# Substitutions in a minibinder against a Myxococcales four-helix bundle protein

The target is a four-helix bundle protein from a Myxococcales bacterium.

Target sequence: MSLRIQTTALEVISLLRPLMPRLRRFDSSLANQIARSASSVALNIGEGEHSSGGTRRQRYLSAAGSANETCSALKVALAWGYLQRQDCEVLFQRLDHILAVLWKLTRTA

Starting binder sequence: DDDDDDDDDEDYDNYEDDDLAFLLKFLAKMLYKRYKKKAKNGGDVSKMRSMFRAFLDDVKDKDLYYALRFFFFKLLKKNK

Predicted structure:
């Protein structure tokens, strides 16, 4: 019974896969950053789901940071013209959803 | 006996310029490193496999599933 955001995080990875050839051709450093941050979202959400208490919260906060980083890197890709708006539209929607849910899951403080 | 047919091992190195393998390599490597750290006792293989399987349960994309499984277990085999 995984949360919808874990499925959403894996959808982000699936959506990024076909963009990676173009990103790597234009800017391999930015492509590496996106690959790392998007992977970290999925990894941290998965770990949070198998954790509890403060450890779970820390994993979810890390996932949120990585999701923000992924959004920022995608915006940089758009600004440089490596990607078009339509390439990122669903990606941003999925990342925003992840962030909204993670905010709710971590707001106990 | 398909040790030489652990196909992606050699092609993996020769496929450093393969952008799709690159992304999956990143994810598998991150999972490996994180689970080894969480397993504590020098990377308890059984515990690492359990954590990885739990991650795979959420993977619906079949190509992603098999590629992650291949790369993660290859890392597990090489480093353990």
């Amino acid at each position: 019974m995984s949360l919808r955001i874990q499925t959403t995080a894996l959808e982000v990875i699936s959506l990024l896969r076909p963009l990676m050839p173009r990103l790597r051709r234009f800017d391999s450093s930015l492509a590496n950053q996106i690959a790392r941050s998007a992977s970290s979202v999925a990894l941290n959400i998965g770990e949070g789901e198998h954790s509890s208490g403060g450890t779970r919260r820390q994993r979810y906060l890390s996932a949120a940071g990585s999701a923000n980083e992924t959004c920022s890197a995608l915006k940089v890709a758009l600004a440089w013209g490596y990607l078009q708006r339509q390439d990122c539209e669903v990606l941003f929607q999925r990342l925003d959803h992840i962030l909204a849910v993670l905010w709710k899951l971590t707001r106990t403080a | 006996d398909d040790d030489d047919d652990d196909d992606d091992d050699e092609d993996y190195d020769n496929y450093e310029d393969d952008d799709l393998a690159f992304l999956l390599k990143f994810l598998a490597k991150m999972l490996y490193k994180r689970y080894k750290k969480k397993a504590k006792n020098g990377g308890d293989v059984s515990k690492m496999r359990s954590m990885f399987r739990a991650f795979l349960d959420d993977v619906k994309d079949k190509d992603l599933y098999y590629a992650l499984r291949f790369f993660f277990f290859k890392l597990l085999k090489k480093n353990k």

All structures and binding outcomes here are computer predictions, not measurements.

## Round 1: L20A/L27R/R34S

What happens when the binder's second helix receives L20A/L27R/R34S?

Result: The set is predicted to destabilize the complex greatly, so the starting design remains the parent. In the parent, Leu20 rests on target Arg17, Leu27 on target Ser39, and Arg34 forms a salt bridge with target Glu47. The variant has no reliable pose; shortening two side chains and crowding a charge into the interface could both contribute.

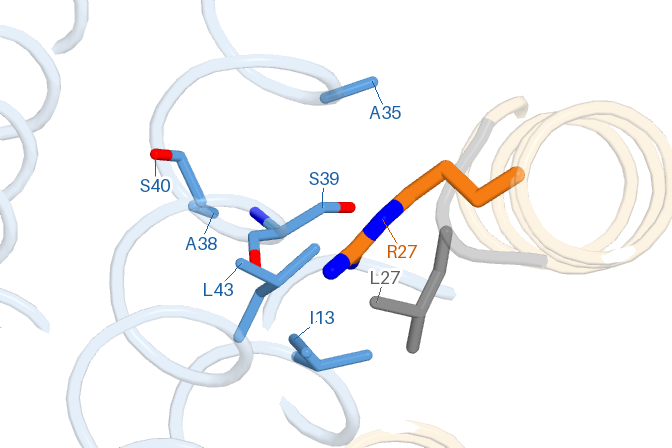
L27R overlaid on the parent's pose near target Ser39 and Leu43, with the old side chain gray, the new one orange and target residues blue. Throughout, dashed lines are the polar contacts of just the one model drawn; the description keeps to bonds found in a majority of the models.

## Round 2: L20M/R34Q

How does the binder fare with L20M/R34Q?

Result: Strong destabilization is predicted, and the parent stays. Methionine keeps position 20 hydrophobic, while glutamine can hydrogen-bond but cannot form a salt bridge with target Glu47. Without a dependable pose, neither substitution can be singled out.

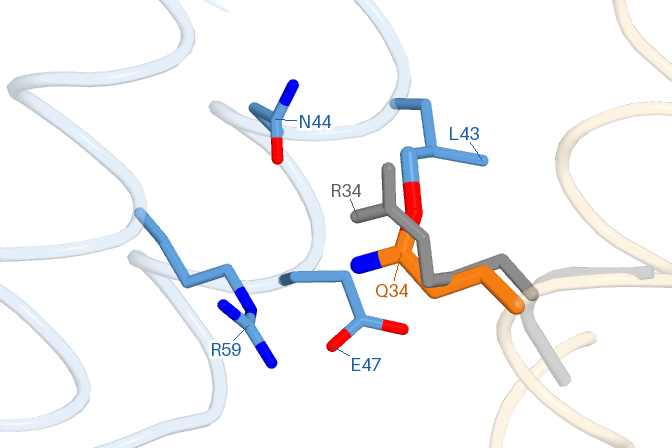
R34Q with target Leu43, Asn44, Glu47 and Arg59.

## Round 3: R34H/D61G

What does R34H/D61G do to the interface?

Result: The pair is predicted to destabilize the complex severely and is dropped. The parent's Asp61, in a loop, hydrogen-bonds to target Ser14 and pairs with target Arg17. Glycine has no side chain for either job, and histidine has less reach than Arg34. These are plausible costs, though the variant's placement is uncertain.

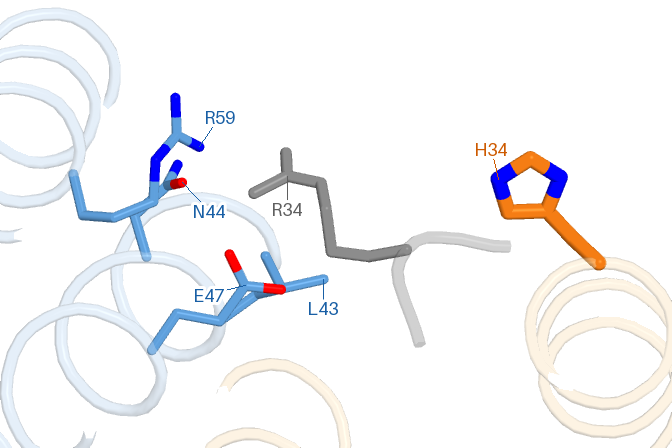
R34H overlaid on the parent's pose near target Leu43 and Glu47.

## Round 4: D19F/D63Y

What if two binder aspartates become aromatic through D19F/D63Y?

Result: The complex is predicted to be far less stable, leaving the parent in place. Asp19 in the second helix forms a salt bridge with target Arg24, and Asp63 in the fourth grazes target Arg17. No convincing pose emerges, perhaps because bulky neutral rings suit this arginine-rich patch poorly.

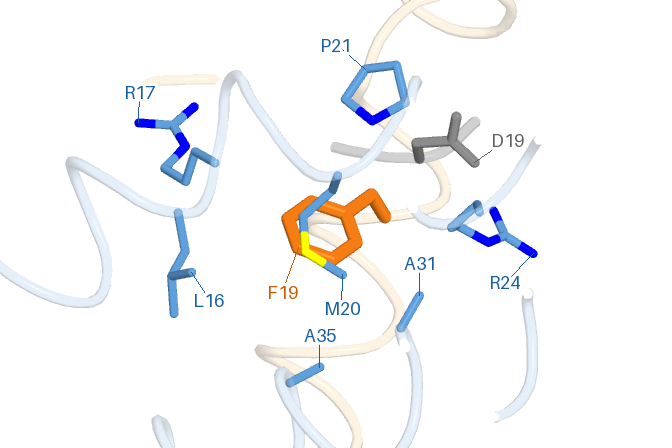
D19F overlaid on the parent's pose near target Met20, Pro21 and Arg24.

## Round 5: L23F/R34K/F55N

How does L23F/R34K/F55N compare with the parent?

Result: It is predicted to destabilize the complex heavily and is discarded, with no trustworthy pose. The parent's Leu23 nestles among target Leu16, Arg17, Met20 and Ala35, where a ring may not fit. Phe55, in the third helix, covers target Leu10 and Ala42, a hydrophobic surface ill suited to asparagine. Lysine preserves the charge at position 34.

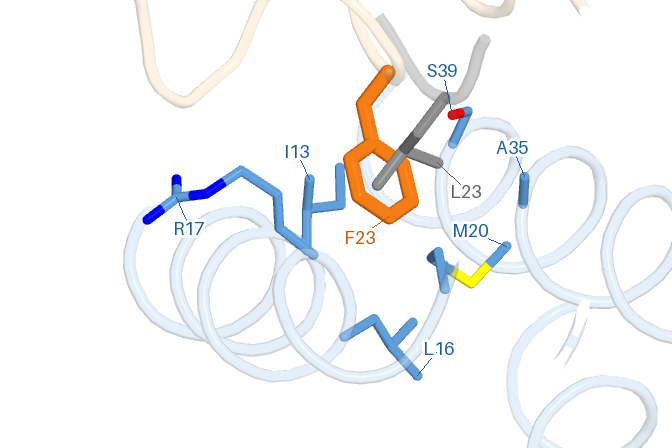
L23F with target Leu16, Arg17, Met20 and Ala35.

## Round 6: F26M/A54E/F55Y

What follows from F26M/A54E/F55Y?

Result: Predicted stability is essentially unchanged, and the parent is retained. Met26 keeps target Ala35 but loses Phe26's contacts with target Asn32 and Arg36. Glu54 leans on target His50, which alanine only brushes. Tyr55 trades target Ala42 for a hydrogen bond to target Gln6 while staying on Leu10, which binder Leu64 now also contacts. Gains and losses may cancel.

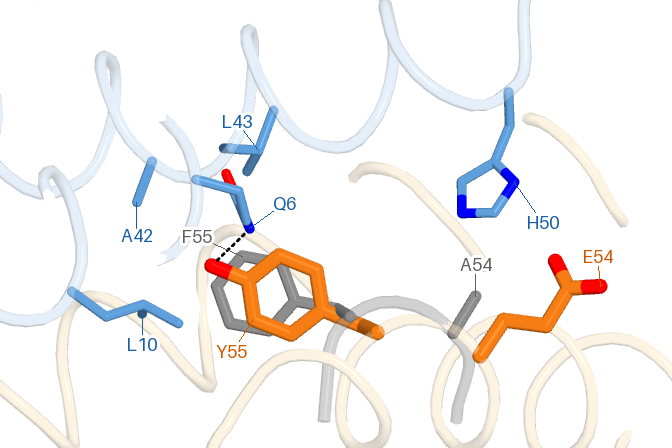
F55Y and A54E with target Gln6, Leu10, Ala42 and His50.

## Round 7: F26L/K38Q

What is the effect of F26L/K38Q, both in the second helix?

Result: The pair is predicted to stabilize the complex and becomes the parent. Leu26 gives up target Asn32 but still meets target Ala35 and Arg36, so a ring seems unnecessary there. Lys38 hardly reaches target Glu47, whereas Gln38 hydrogen-bonds to it. A well-placed amide may be worth more than a loosely held charge, though the two effects are not separated.

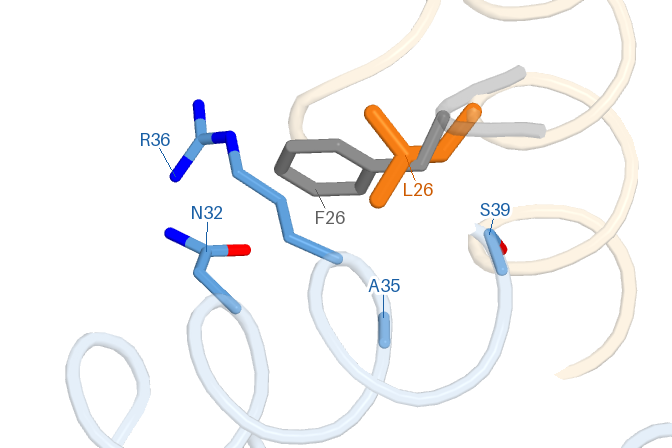
F26L with target Asn32, Ala35 and Arg36.

## Round 8: M30F/R34M

How does the complex respond to M30F/R34M?

Result: A large loss of stability is predicted, and the pair is not kept. The parent's flexible Met30 lies against target Ser39 and Ser40, where a rigid ring might clash. Methionine at position 34 offers target Glu47 neither a charge nor a hydrogen-bond donor. No reliable pose is available to check either idea.

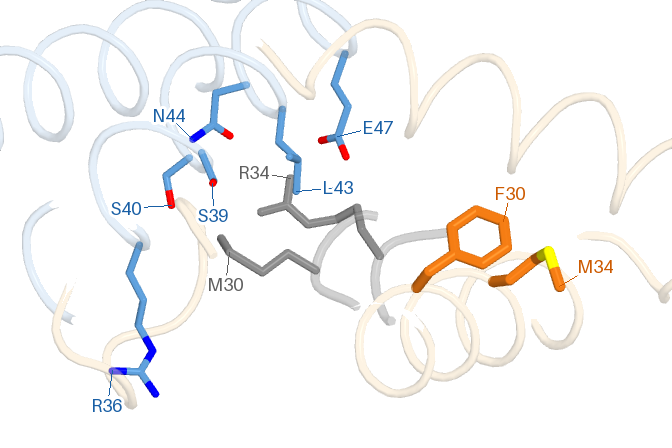
R34M and M30F overlaid on the parent's pose near target Ser39, Ser40, Leu43 and Glu47.

## Round 9: L31W/R34H

What comes of L31W/R34H?

Result: These substitutions are predicted to destabilize the complex sharply, so the parent stands. Binder Leu31 and Arg34 both press on target Leu43. Tryptophan may overfill that space, and histidine may fall short of target Glu47, but the variant cannot be placed with confidence.

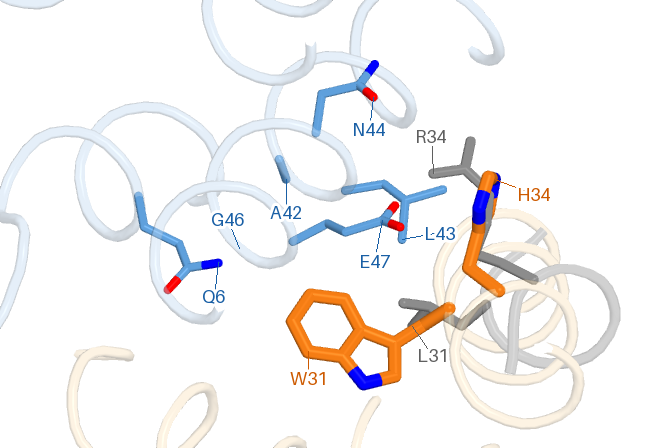
R34H and L31W with target Ala42, Leu43 and Glu47.

## Round 10: N14K/L27I

Does N14K/L27I alter predicted binding?

Result: The pair is predicted to destabilize the complex greatly and is set aside, with no settled pose. Asn14, in the binder's first helix, has no lasting target contact, while Leu27 sits on target Ser39. Isoleucine branches closer to the backbone and might fit differently, but the contacts do not explain so large a drop.

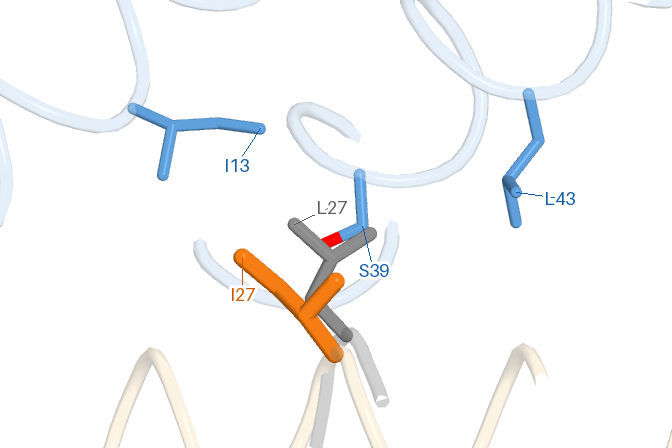
L27I with target Ile13, Ser39 and Leu43.

## Round 11: D19Y/M30T/D61S

Where does D19Y/M30T/D61S leave the design?

Result: The complex is predicted to be much less stable, and the parent carries on. Tyrosine cannot reproduce Asp19's salt bridge to target Arg24. Threonine lacks Met30's reach toward target Ser39 and Ser40, and serine may miss Asp61's hydrogen bond to target Ser14. With the pose unresolved, any of these could matter.

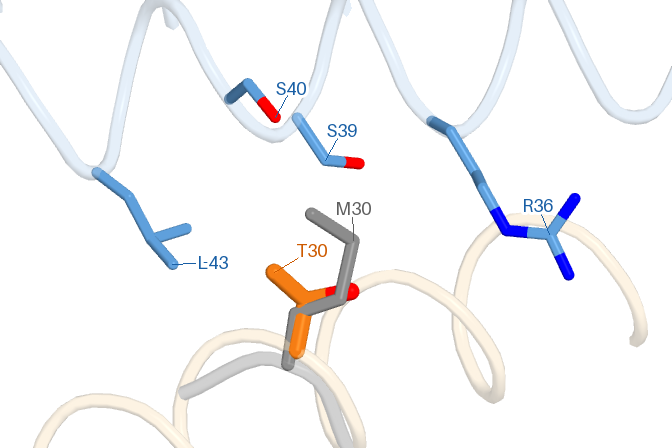
M30T overlaid on the parent's pose near target Ser39 and Ser40.

## Round 12: N14W/L23K/F55T

What changes with N14W/L23K/F55T?

Result: Severe destabilization is predicted, without a credible pose, and the set is dropped. Lys23 brings a charge to a site where leucine meets target Ile13, Leu16, Met20 and Ala35. Thr55 removes the ring over target Leu10 and Ala42. Lost hydrophobic packing is a likely cause, since binder Asn14 has no steady contact to lose.

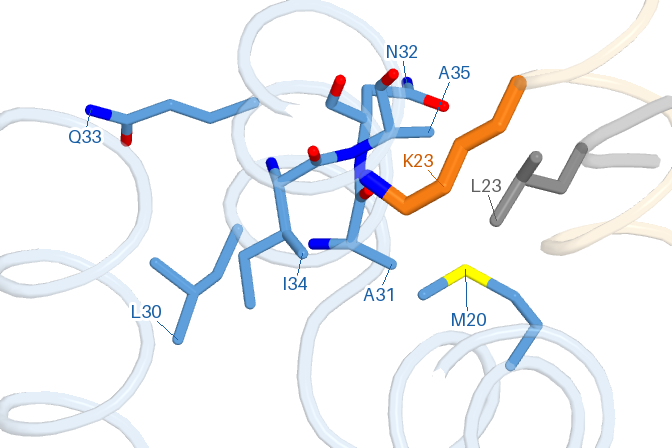
L23K overlaid on the parent's pose with target Met20, Asn32 and Ala35.

## Round 13: L20E/A54R/L64V

What does L20E/A54R/L64V, spread over three helices, do?

Result: The combination is predicted to stabilize the complex and takes over as parent. Leu20 rests only on target Pro21, whereas Glu20 also meets target Pro18 and forms a salt bridge with target Arg17. Arg54 reaches target His50 and hydrogen-bonds to it, where alanine makes scant contact. Val64 settles against target Arg17, replacing leucine's glancing touches. The new polar pairings plausibly help, though no substitution is tested alone.

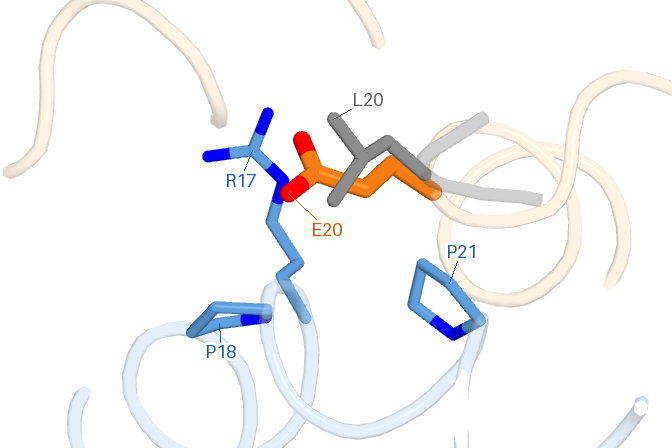
L20E with target Arg17, Pro18 and Pro21.

## Round 14: R34Q/K60E

How does this parent respond to R34Q/K60E?

Result: The pair is predicted to leave stability about the same and is not adopted. Gln34 loses arginine's salt bridge to target Glu47 and hydrogen bond to target Asn44. It still contacts target Leu43, however, and hydrogen-bonds to Glu47 and to target Arg59, whose charge may repel Arg34. Loop residue 60 touches target Thr7 with either charge. R34Q also features in round 2's large predicted loss, so its effect apparently depends on the rest of the binder.

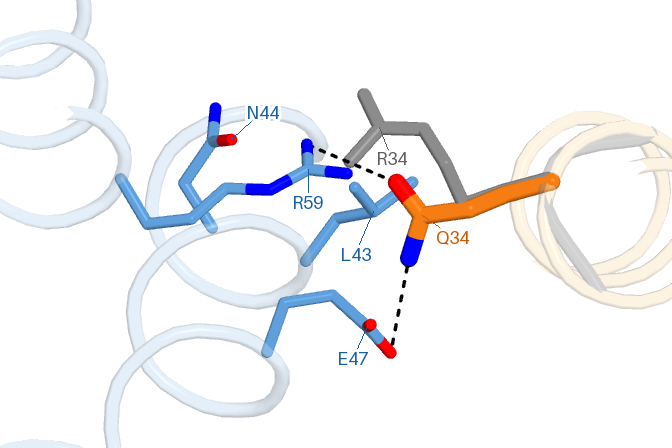
R34Q with target Leu43, Asn44, Glu47 and Arg59.

## Round 15: E16R/D19T/L27I

What happens with E16R/D19T/L27I?

Result: The complex is predicted to be destabilized substantially, and the parent holds. Arg16 loses Glu16's faint contact with target Arg24, and Thr19 touches that arginine without Asp19's salt bridge. Ile27 contacts target Ile13 instead of Ser39. Elsewhere, binder Phe55 gains target Leu43, but Asp61 loses its hydrogen bond to target Ser14. L27I, shared with round 10, is a suspect, as is the added positive charge near Arg24.

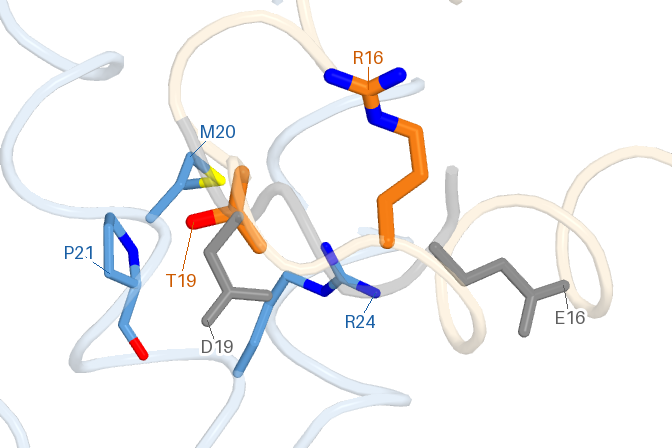
D19T and E16R with target Met20, Pro21 and Arg24.

## Round 16: L24P/L26V

What results from L24P/L26V in the second helix?

Result: This pair is predicted to stabilize the complex and is carried forward. Pro24 keeps leucine's contact with target Arg17, and Val26 stays on target Ala35 and Arg36, so these contacts do not explain the gain. Proline often bends a helix and might shift the fit: binder Asp63 now forms a salt bridge with Arg17, and Val64 meets target Ile13. Asp19 loses its salt bridge to target Arg24, which therefore seems dispensable here.

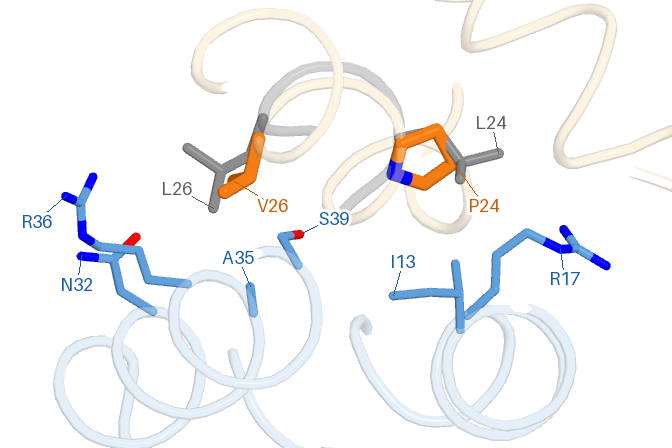
L26V and L24P with target Arg17, Ala35 and Arg36.

## Round 17: M30L/Q38N

What difference does M30L/Q38N make?

Result: No clear change in stability is predicted, so the parent stays. Leu30 keeps target Ser39 but loses Met30's contacts with target Arg36 and Ser40. The shorter Asn38 only skims target Glu47, giving up Gln38's hydrogen bond. Neither lost interaction appears essential in this parent.

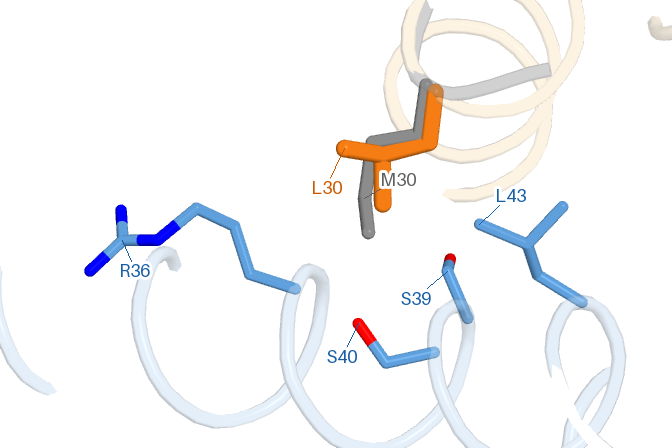
M30L with target Arg36, Ser39 and Ser40.

## Round 18: L23Y/R34A/F55H

How does L23Y/R34A/F55H affect the complex?

Result: It is predicted to destabilize the complex greatly and is rejected, with no dependable pose. Tyrosine may crowd Leu23's site by target Leu16 and Met20. Alanine cannot span Arg34's distance to target Glu47, and histidine is a smaller, more polar cover than Phe55 for target Leu10.

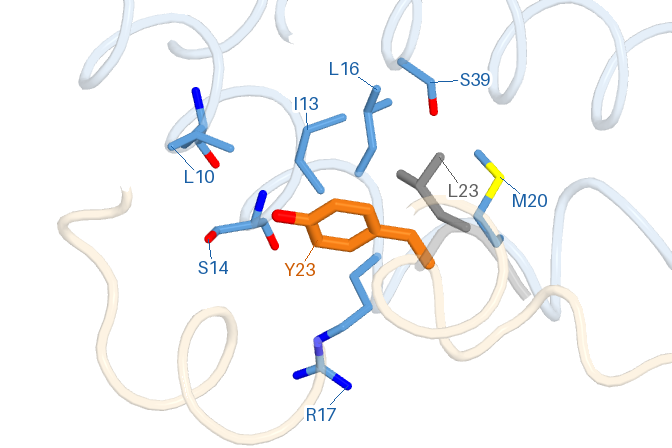
L23Y overlaid on the parent's pose near target Ile13, Leu16 and Met20.

## What this target wants from a binder

The best design comes from round 16. It carries L20E/L24P/F26V/K38Q/A54R/L64V and is predicted to form a far more stable complex than the starting binder, with a confidently modelled interface.

Final binder sequence: DDDDDDDDDEDYDNYEDDDEAFLPKVLAKMLYKRYKKQAKNGGDVSKMRSMFRRFLDDVKDKDVYYALRFFFFKLLKKNK

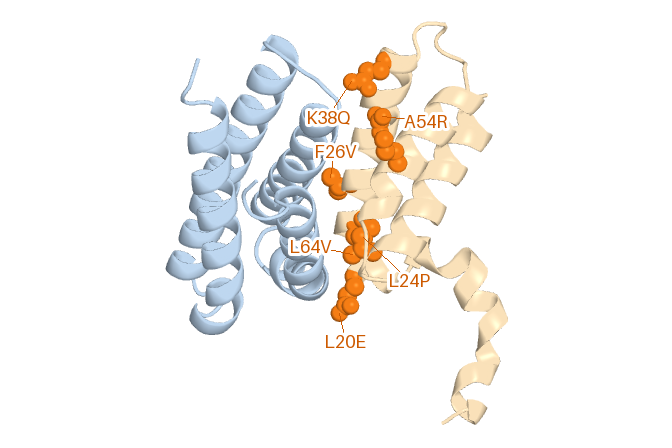
The final complex, with the target pale blue, the binder pale orange and side chains that differ from the start as orange spheres.

The predictions favor a hydrophobic face on the binder's second helix. Leu23 fills the site formed by target Ile13, Leu16, Met20 and Ala35, with Phe22 alongside, while Leu27 and Leu31 cover target Ser39 and Leu43. Position 26 accepts several hydrophobic side chains, and position 30 takes methionine or leucine. In the third helix, position 55 favors phenylalanine or tyrosine over target Leu10.

Around this core, the predictions favor matched polar partners: acidic Glu20 and Asp63 for target Arg17, Asp61 for target Ser14, and a long side chain at position 54 for target His50. Position 34 suits arginine, or in one setting glutamine, bonding to target Glu47 with optional support from Gln38.

The predictions argue against a ring or charge at binder position 23, arginine or isoleucine at 27, bulky rings at 19, 30 or 31, small or polar replacements for the ring at 55, and short side chains at 34 or 61. Each of these appears only alongside other substitutions, so its individual cost remains an inference.